Client: My target is a possible transcriptional regulator from Rhodococcus: MTRRKCHGHTLGRTSIGFDATAAATIREHRLEACRQAMVAPRNTPRSLTDIATQFGFVDLSVFSGAFTATHGISPSRYREQHR

My starting antibody Fv, VH and VL, is: VH: EVQLVESGGGLVQPGGSLRLSCAASGYTLDYYFMNWVRQAPGKGLEWVGMIYPANNVKRYNQKFKDRFTISVDKSKNTLYLQMNSLRAEDTAVYYCARQDFDGDIISRIYWGQGTLVTVSS VL: DIQMTQSPSSLSASVGDRVTITCRASKTVFNDLAWYQQKPGKAPKLLIYSASSLQSGVPSRFSGSGSGTDFTLTISSLQPEDFATYYCQQFDQFPYTFGQGTKVEIK

How does it sit?

Consultant: All structures and binding outcomes here are computed, not measured. Numbering is sequential along each chain, and binder residues carry VH or VL.

VH Tyr31, Phe33, Tyr52, Val57 and Phe101 cover the target helix from Ser61 to Ala69. VH Arg59 and the VH Gly103 backbone hydrogen-bond near its opposite ends, while VH Asp104 bonds to target Ser64, Ser74 and Ser76. VL Phe94 rests on target Thr68 and Gly72, and target Arg77 meets VL Phe30 and forms a salt bridge with VL Asp32.

Client: Say we introduce VH Tyr31→His + VH Asp104→Ser + VL Asp32→Ser. Gain, loss, or no real change?

Consultant: A large predicted loss. The variant has no reliable placement, so its contacts are unknown. Removing both carboxylates plausibly costs hydrogen bonds and the salt bridge, but no mutation is isolated.

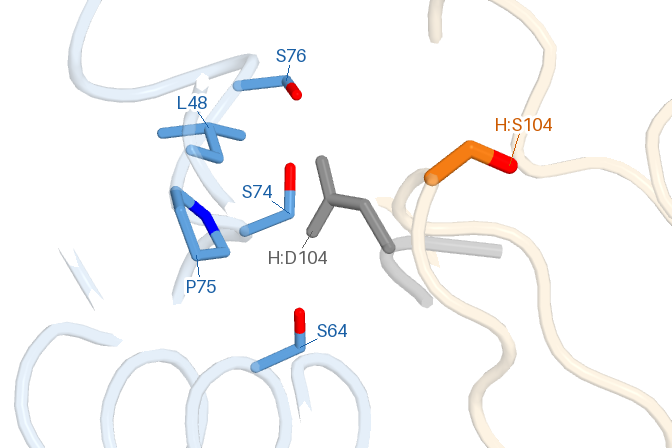
VH Asp104→Ser near target Ser64, Ser74 and Ser76, with the old side chain gray, the new orange and target residues blue. These views use one predicted model apiece and draw its polar contacts as dashes; only those that persist from model to model count as bonds in the text.

Client: Is VL Phe30→Trp + VL Asp92→His predicted to improve on the start?

Consultant: Yes, an improvement. The larger ring of VL Trp30 reaches target Glu80 as well as Arg77, and VL His92 lies against that arginine, which the aspartate only grazed. Aromatic rings suit arginine's flat guanidinium group, which may explain the gain. Both mutations carry forward into the reference, meaning the best design so far.

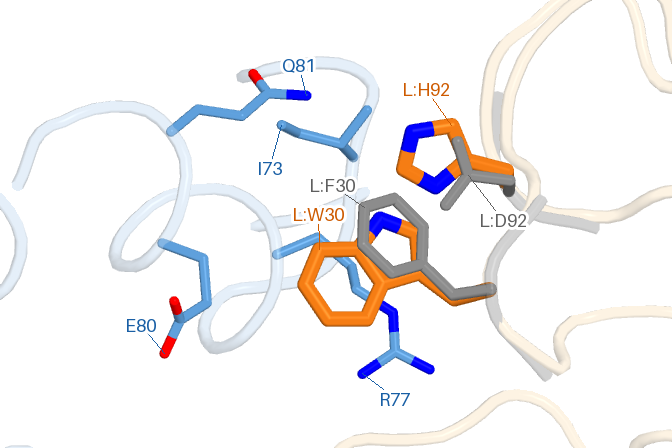
VL Phe30→Trp + VL Asp92→His beside target Arg77 and Glu80.

Client: How does VH Tyr31→Phe + VH Asp104→Ser + VL Phe94→Tyr affect binding strength?

Consultant: Predicted strength drops sharply, with no dependable pose. Serine may be too short to replace VH Asp104 against target Ser76, though the aromatic swaps beside target Val62 and Gly72 could contribute.

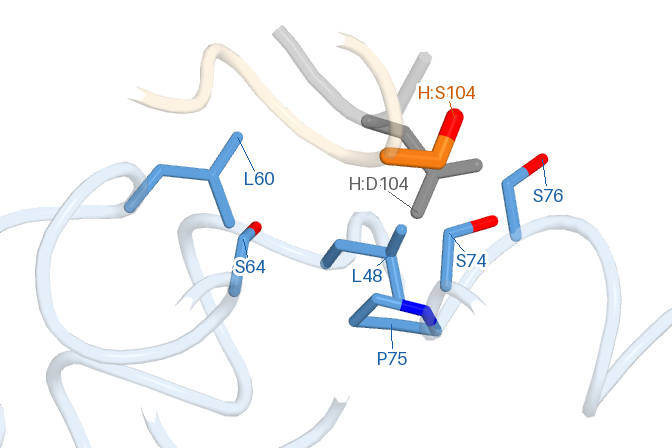
VH Asp104→Ser near target Leu60, Pro75 and Ser76.

Client: Would VL Asn31→Leu + VL Asp32→Asn bring a gain or a loss?

Consultant: A large predicted loss, without a credible pose. In the reference, VL Asn31 hydrogen-bonds to target Arg77 and VL Asp32 pairs with its charge. Leucine's side chain cannot hydrogen-bond and asparagine is neutral, so the arginine probably loses polar support.

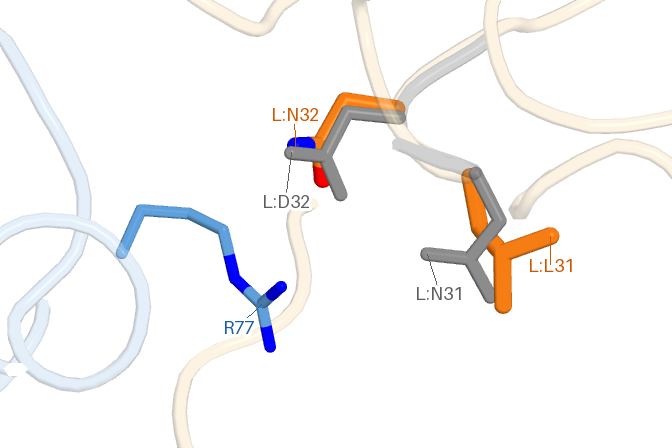
VL Asn31→Leu + VL Asp32→Asn beside target Arg77.

Client: Does VH Phe101→Trp + VL His92→Asp improve on the reference?

Consultant: No, a predicted step backward. VH Trp101 keeps the helix contacts, adding target Thr68 and a backbone hydrogen bond to Ser61. VL Asp92 trades packing against target Arg77 for a salt bridge. These contacts look favorable and don't explain the decline.

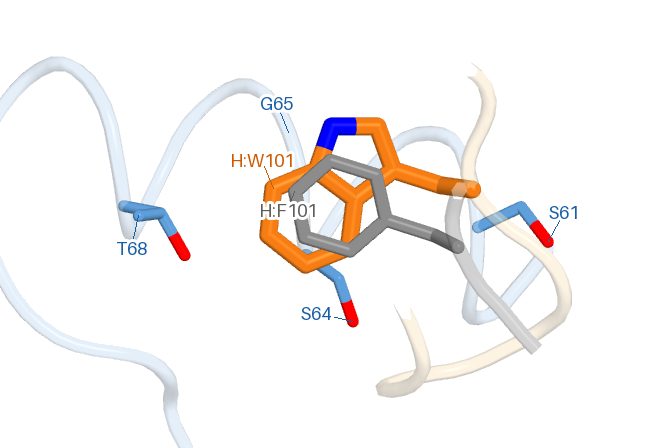
VH Phe101→Trp against target Ser61, Ser64, Gly65 and Thr68.

Client: What is the impact of VL His92→Asp + VL Gln93→Leu?

Consultant: Modelled binding weakens greatly, and no trustworthy pose emerges. VL Gln93 only brushes target Gly72 and Ile73, so losing the histidine against target Arg77 is a suspect, but the leucine may also hurt.

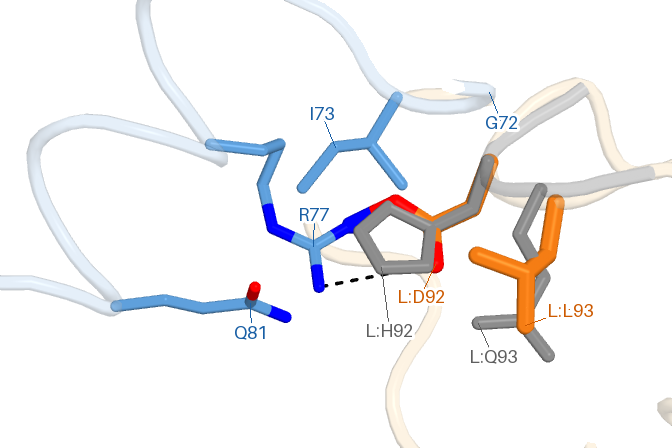
VL His92→Asp + VL Gln93→Leu near target Gly72, Ile73 and Arg77.

Client: Suppose we make VH Phe33→Trp + VH Asp104→Phe + VL Gln93→Val. Gain or loss?

Consultant: A heavy predicted loss, with placement uncertain. Phenylalanine cannot reproduce the aspartate's hydrogen bonds to target Ser76, and tryptophan may crowd target Gly65, Thr68 and Ala69. Their effects can't be separated.

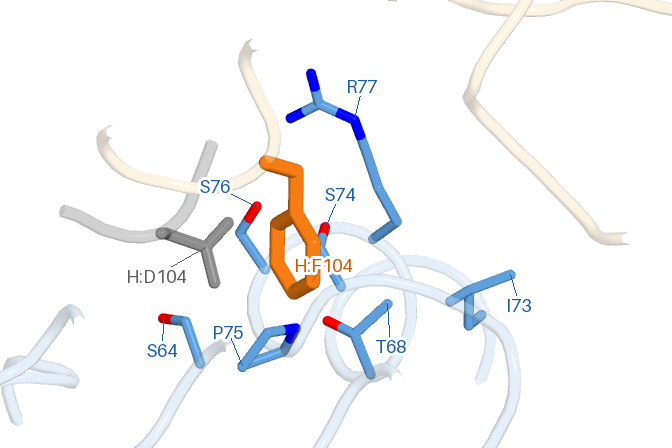
VH Asp104→Phe near target Pro75 and Ser76, with the variant laid onto the earlier pose.

Client: Is VH Asp104→Met alone an improvement?

Consultant: No, it is predicted to be worse. Methionine finds hydrophobic company in target Leu48, Leu60, Phe63 and Pro75, but gives up the hydrogen bonds to Ser76. The added packing apparently doesn't repay that loss.

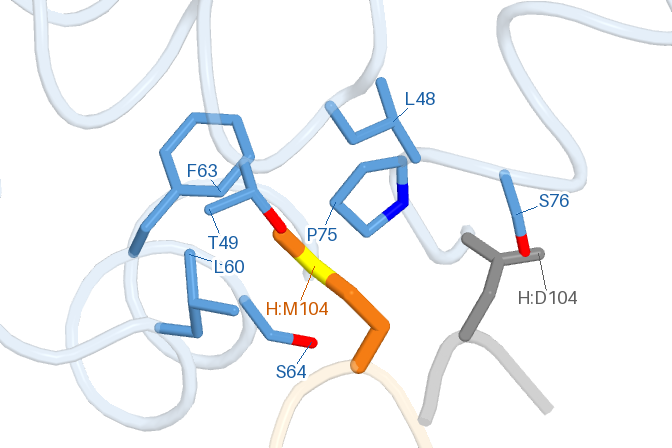
VH Asp104→Met among target Leu48, Leu60, Phe63 and Pro75.

Client: What does VH Asp104→Glu do to binding strength?

Consultant: Predicted strength increases. Glutamate keeps the packing against target Leu60, Pro75 and Ser76, and the bonds to that serine's side chain and backbone. Elsewhere, hydrogen bonds appear from VH Tyr52, Asn55 and Phe101 to target Val62, Thr70 and Ser61, respectively. The extra methylene may let the binder settle while the carboxylate stays anchored. VH Glu104 joins the reference.

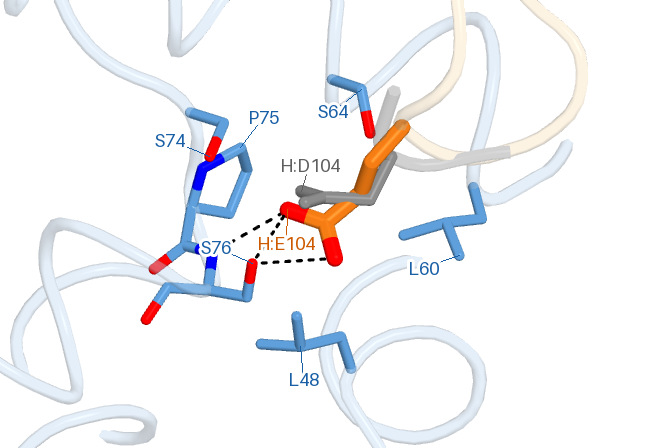
VH Asp104→Glu beside target Leu60, Pro75 and Ser76.

Client: Say we try VH Tyr31→Glu + VH Val57→Pro + VL Tyr96→Leu. Gain or loss?

Consultant: A large computed loss, and the binder sits differently. VH position 57 leaves target Ala69 for His29, and VH position 31 leaves target Val62 to skim Gln54. Proline may distort its loop, though removing the tyrosines could also explain the move.

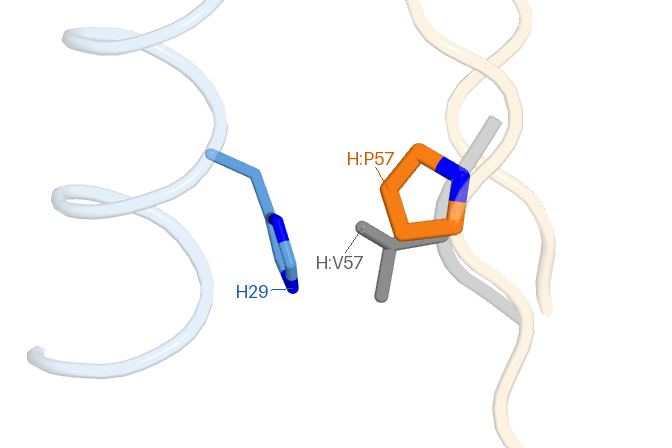
VH Val57→Pro near target His29, with the old binder laid onto the new pose.

Client: Does VH Asn55→Asp + VH Arg59→Gln + VH Gly103→Ser beat the reference?

Consultant: No, it is predicted to be far worse. VH Asp55 gains a salt bridge with target Arg27, but VH positions 55 and 59 both lose their bonds to target Thr70. VH Ser103 keeps its backbone bonds and meets target Leu60, while VH Phe101 lets go of target Ser61. The new charge pair seemingly cannot offset a looser hold on the helix.

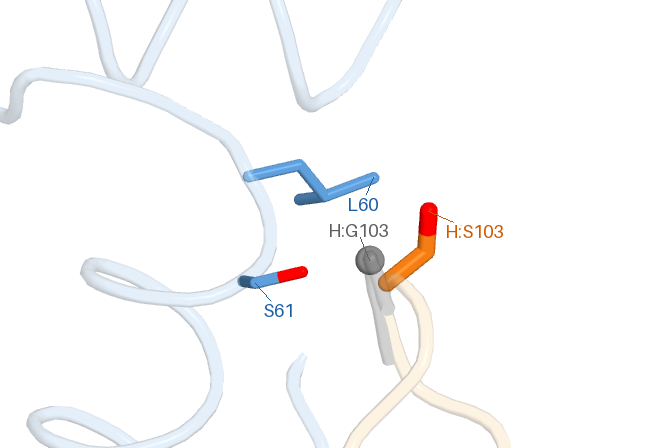
VH Gly103→Ser beside target Leu60 and Ser61.

Client: How does binding respond to VH Tyr31→Asp + VH Phe33→Tyr + VH Asn55→Ser?

Consultant: It is expected to fall steeply, and the pose is unresolved. The original residues touch the target helix from Val62 to Thr70. Adding a charge and a hydroxyl where rings lie against it may be costly, as may shortening the partner of target Thr70.

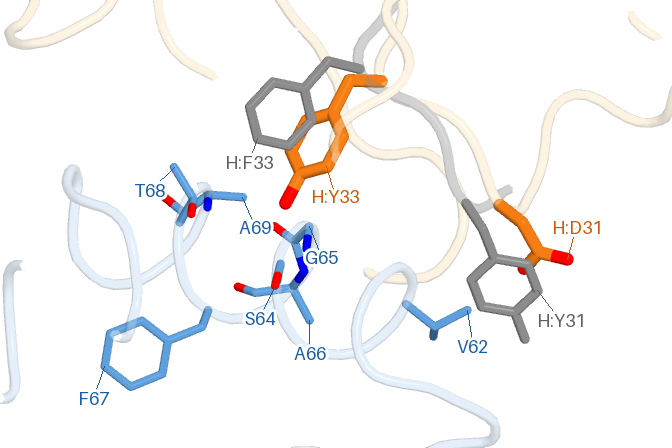
VH Tyr31→Asp + VH Phe33→Tyr near target Val62 and Ala69, overlaid on the earlier pose.

Client: And VL Gln93→Arg: gain, loss, or no real change?

Consultant: No real change is predicted. Glutamine hardly reaches target Gly72, whereas arginine rests against target Ile73. That contact seems to add little, and the reference keeps glutamine.

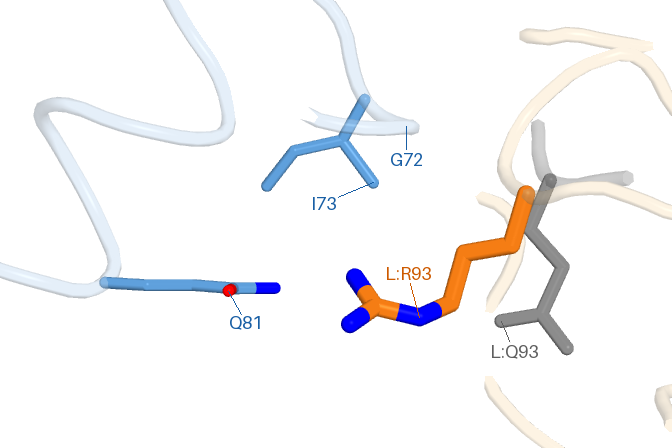
VL Gln93→Arg near target Gly72, Ile73 and Gln81.

Client: Would VH Tyr52→Phe + VH Glu104→Asp + VL Trp30→Phe be an improvement?

Consultant: No, a big predicted step backward. VH Phe52 still covers the helix but lacks the hydroxyl that bonds to target Val62's backbone. VH Asp104 retains only a hydrogen bond to target Ser76, while VL Phe30 still touches target Arg77. Shortening the acid probably contributes, given glutamate's advantage on its own.

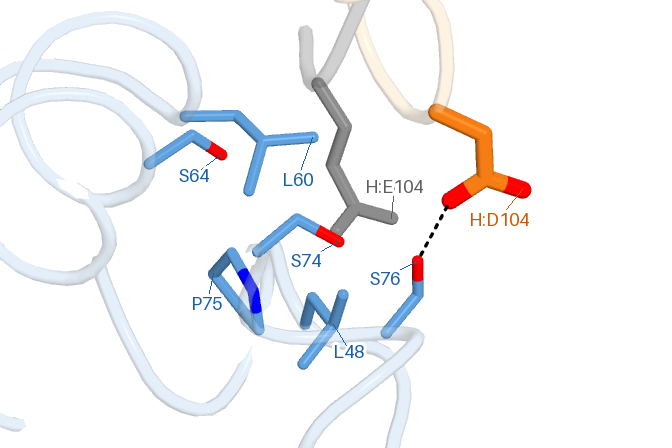
VH Glu104→Asp near target Leu60, Pro75 and Ser76.

Client: What is the impact of VH Gly103→Ala?

Consultant: Predicted binding decreases greatly. The backbone hydrogen bonds to target Ser61 and Ser64 vanish, and VH Tyr52, Asn55 and Phe101 also lose contacts. Glycine probably allows a close approach or backbone shape that even a methyl group disturbs.

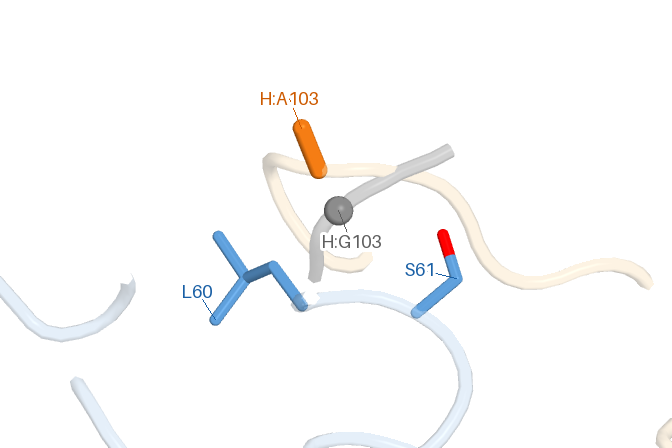
VH Gly103→Ala beside target Leu60 and Ser61.

Client: Say we build in VH Phe33→Glu + VH Tyr52→Thr + VH Gly103→Ser. Gain or loss?

Consultant: A large predicted loss, with no convincing placement. The rings over target Gly65 and Ala69 go, along with the glycine. That small-residue patch offers no charge partner, so it probably suits glutamate poorly.

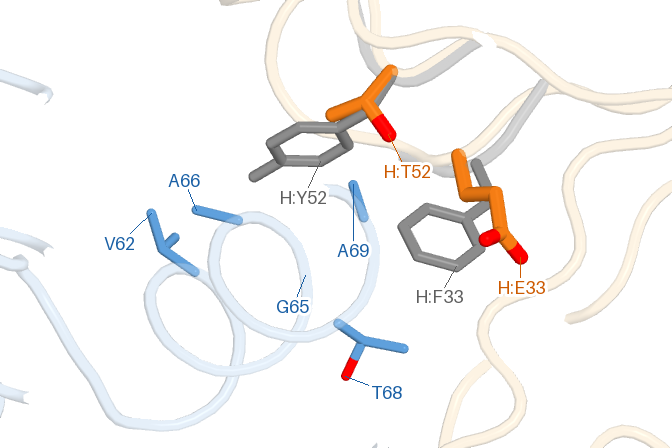
VH Phe33→Glu + VH Tyr52→Thr near target Gly65 and Ala69, overlaid on the earlier pose.

Client: Is VH Phe33→Ile + VH Ala54→Ser + VH Asn55→Leu better than the reference?

Consultant: Yes, a predicted improvement. VH Leu55 exchanges a hydrogen bond with target Thr70 for packing against Arg27 and Ala66, and VH Ser54 keeps a backbone bond to that arginine. VH Ile33 holds target Thr68 and Ala69, which VH Phe101 and Met50 now respectively reach, although contacts with target Val62 are lost. A better nonpolar fit may be responsible, but no mutation can take sole credit. All three carry forward.

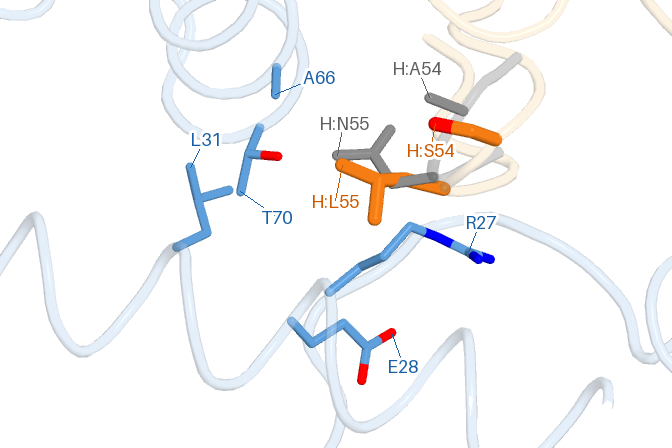
VH Ala54→Ser + VH Asn55→Leu near target Arg27, Ala66 and Thr70, with the old binder laid onto the new pose.

Client: How does VH Ile33→Asp + VL Gln93→Asn affect binding strength?

Consultant: Predicted strength falls sharply, leaving no reliable pose. VL Gln93 makes little contact, so the likelier cause is burying a charge where isoleucine meets target Thr68 and Ala69.

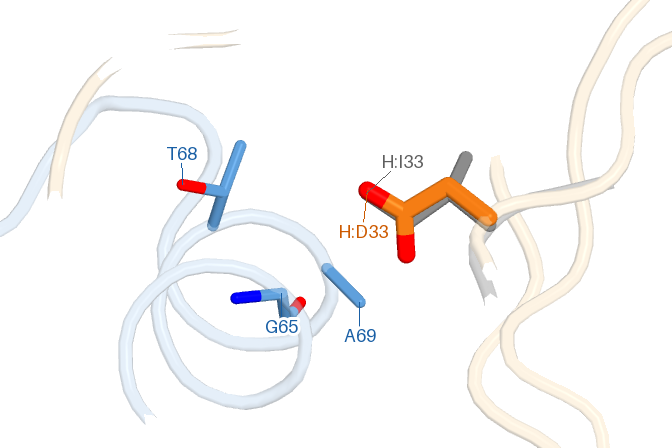
VH Ile33→Asp near target Gly65, Thr68 and Ala69, overlaid on the earlier pose.

Client: Which design is best overall?

Consultant: The one carrying VH Phe33→Ile + VH Ala54→Ser + VH Asn55→Leu + VH Asp104→Glu + VL Phe30→Trp + VL Asp92→His. It is predicted to be far better than the start, with moderate confidence in its interface.

Its sequence is: VH: EVQLVESGGGLVQPGGSLRLSCAASGYTLDYYIMNWVRQAPGKGLEWVGMIYPSLNVKRYNQKFKDRFTISVDKSKNTLYLQMNSLRAEDTAVYYCARQDFDGEIISRIYWGQGTLVTVSS VL: DIQMTQSPSSLSASVGDRVTITCRASKTVWNDLAWYQQKPGKAPKLLIYSASSLQSGVPSRFSGSGSGTDFTLTISSLQPEDFATYYCQQFHQFPYTFGQGTKVEIK

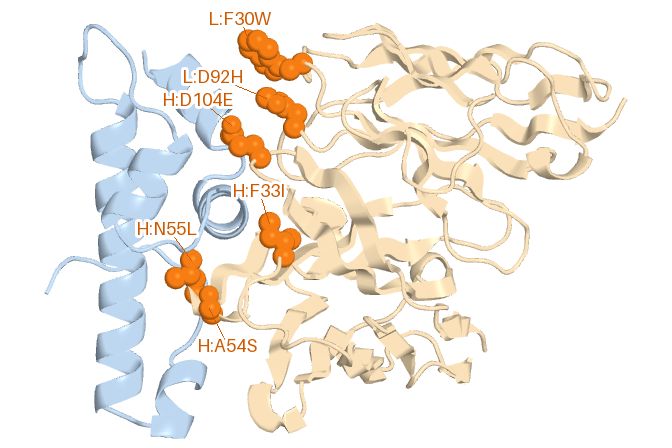
The whole final complex, with the target pale blue, the binder pale orange and side chains that differ from the start as orange spheres.

Client: What does this target want from a binder?

Consultant: The clearest predicted preferences come from single mutations. VH position 104 favors a carboxylate bonding to target Ser76, with glutamate ahead of aspartate and methionine behind both. VH position 103 favors glycine, its backbone bonding to target Ser61 and Ser64.

Less certainly, since these positions change in groups, the predictions favor nonpolar or aromatic cover over the target helix from VH Ile33, Tyr52, Leu55, Val57 and Phe101, with VH Arg59 bonding to its end. Around target Arg77, they favor rings at VL Trp30 and His92 alongside polar VL Asn31 and acidic VL Asp32.

They argue against acids at VH positions 31 and 33, a side chain at VH position 103, and stripping target Ser76 or Arg77 of polar partners. An added contact or salt bridge does not by itself signal better predicted binding.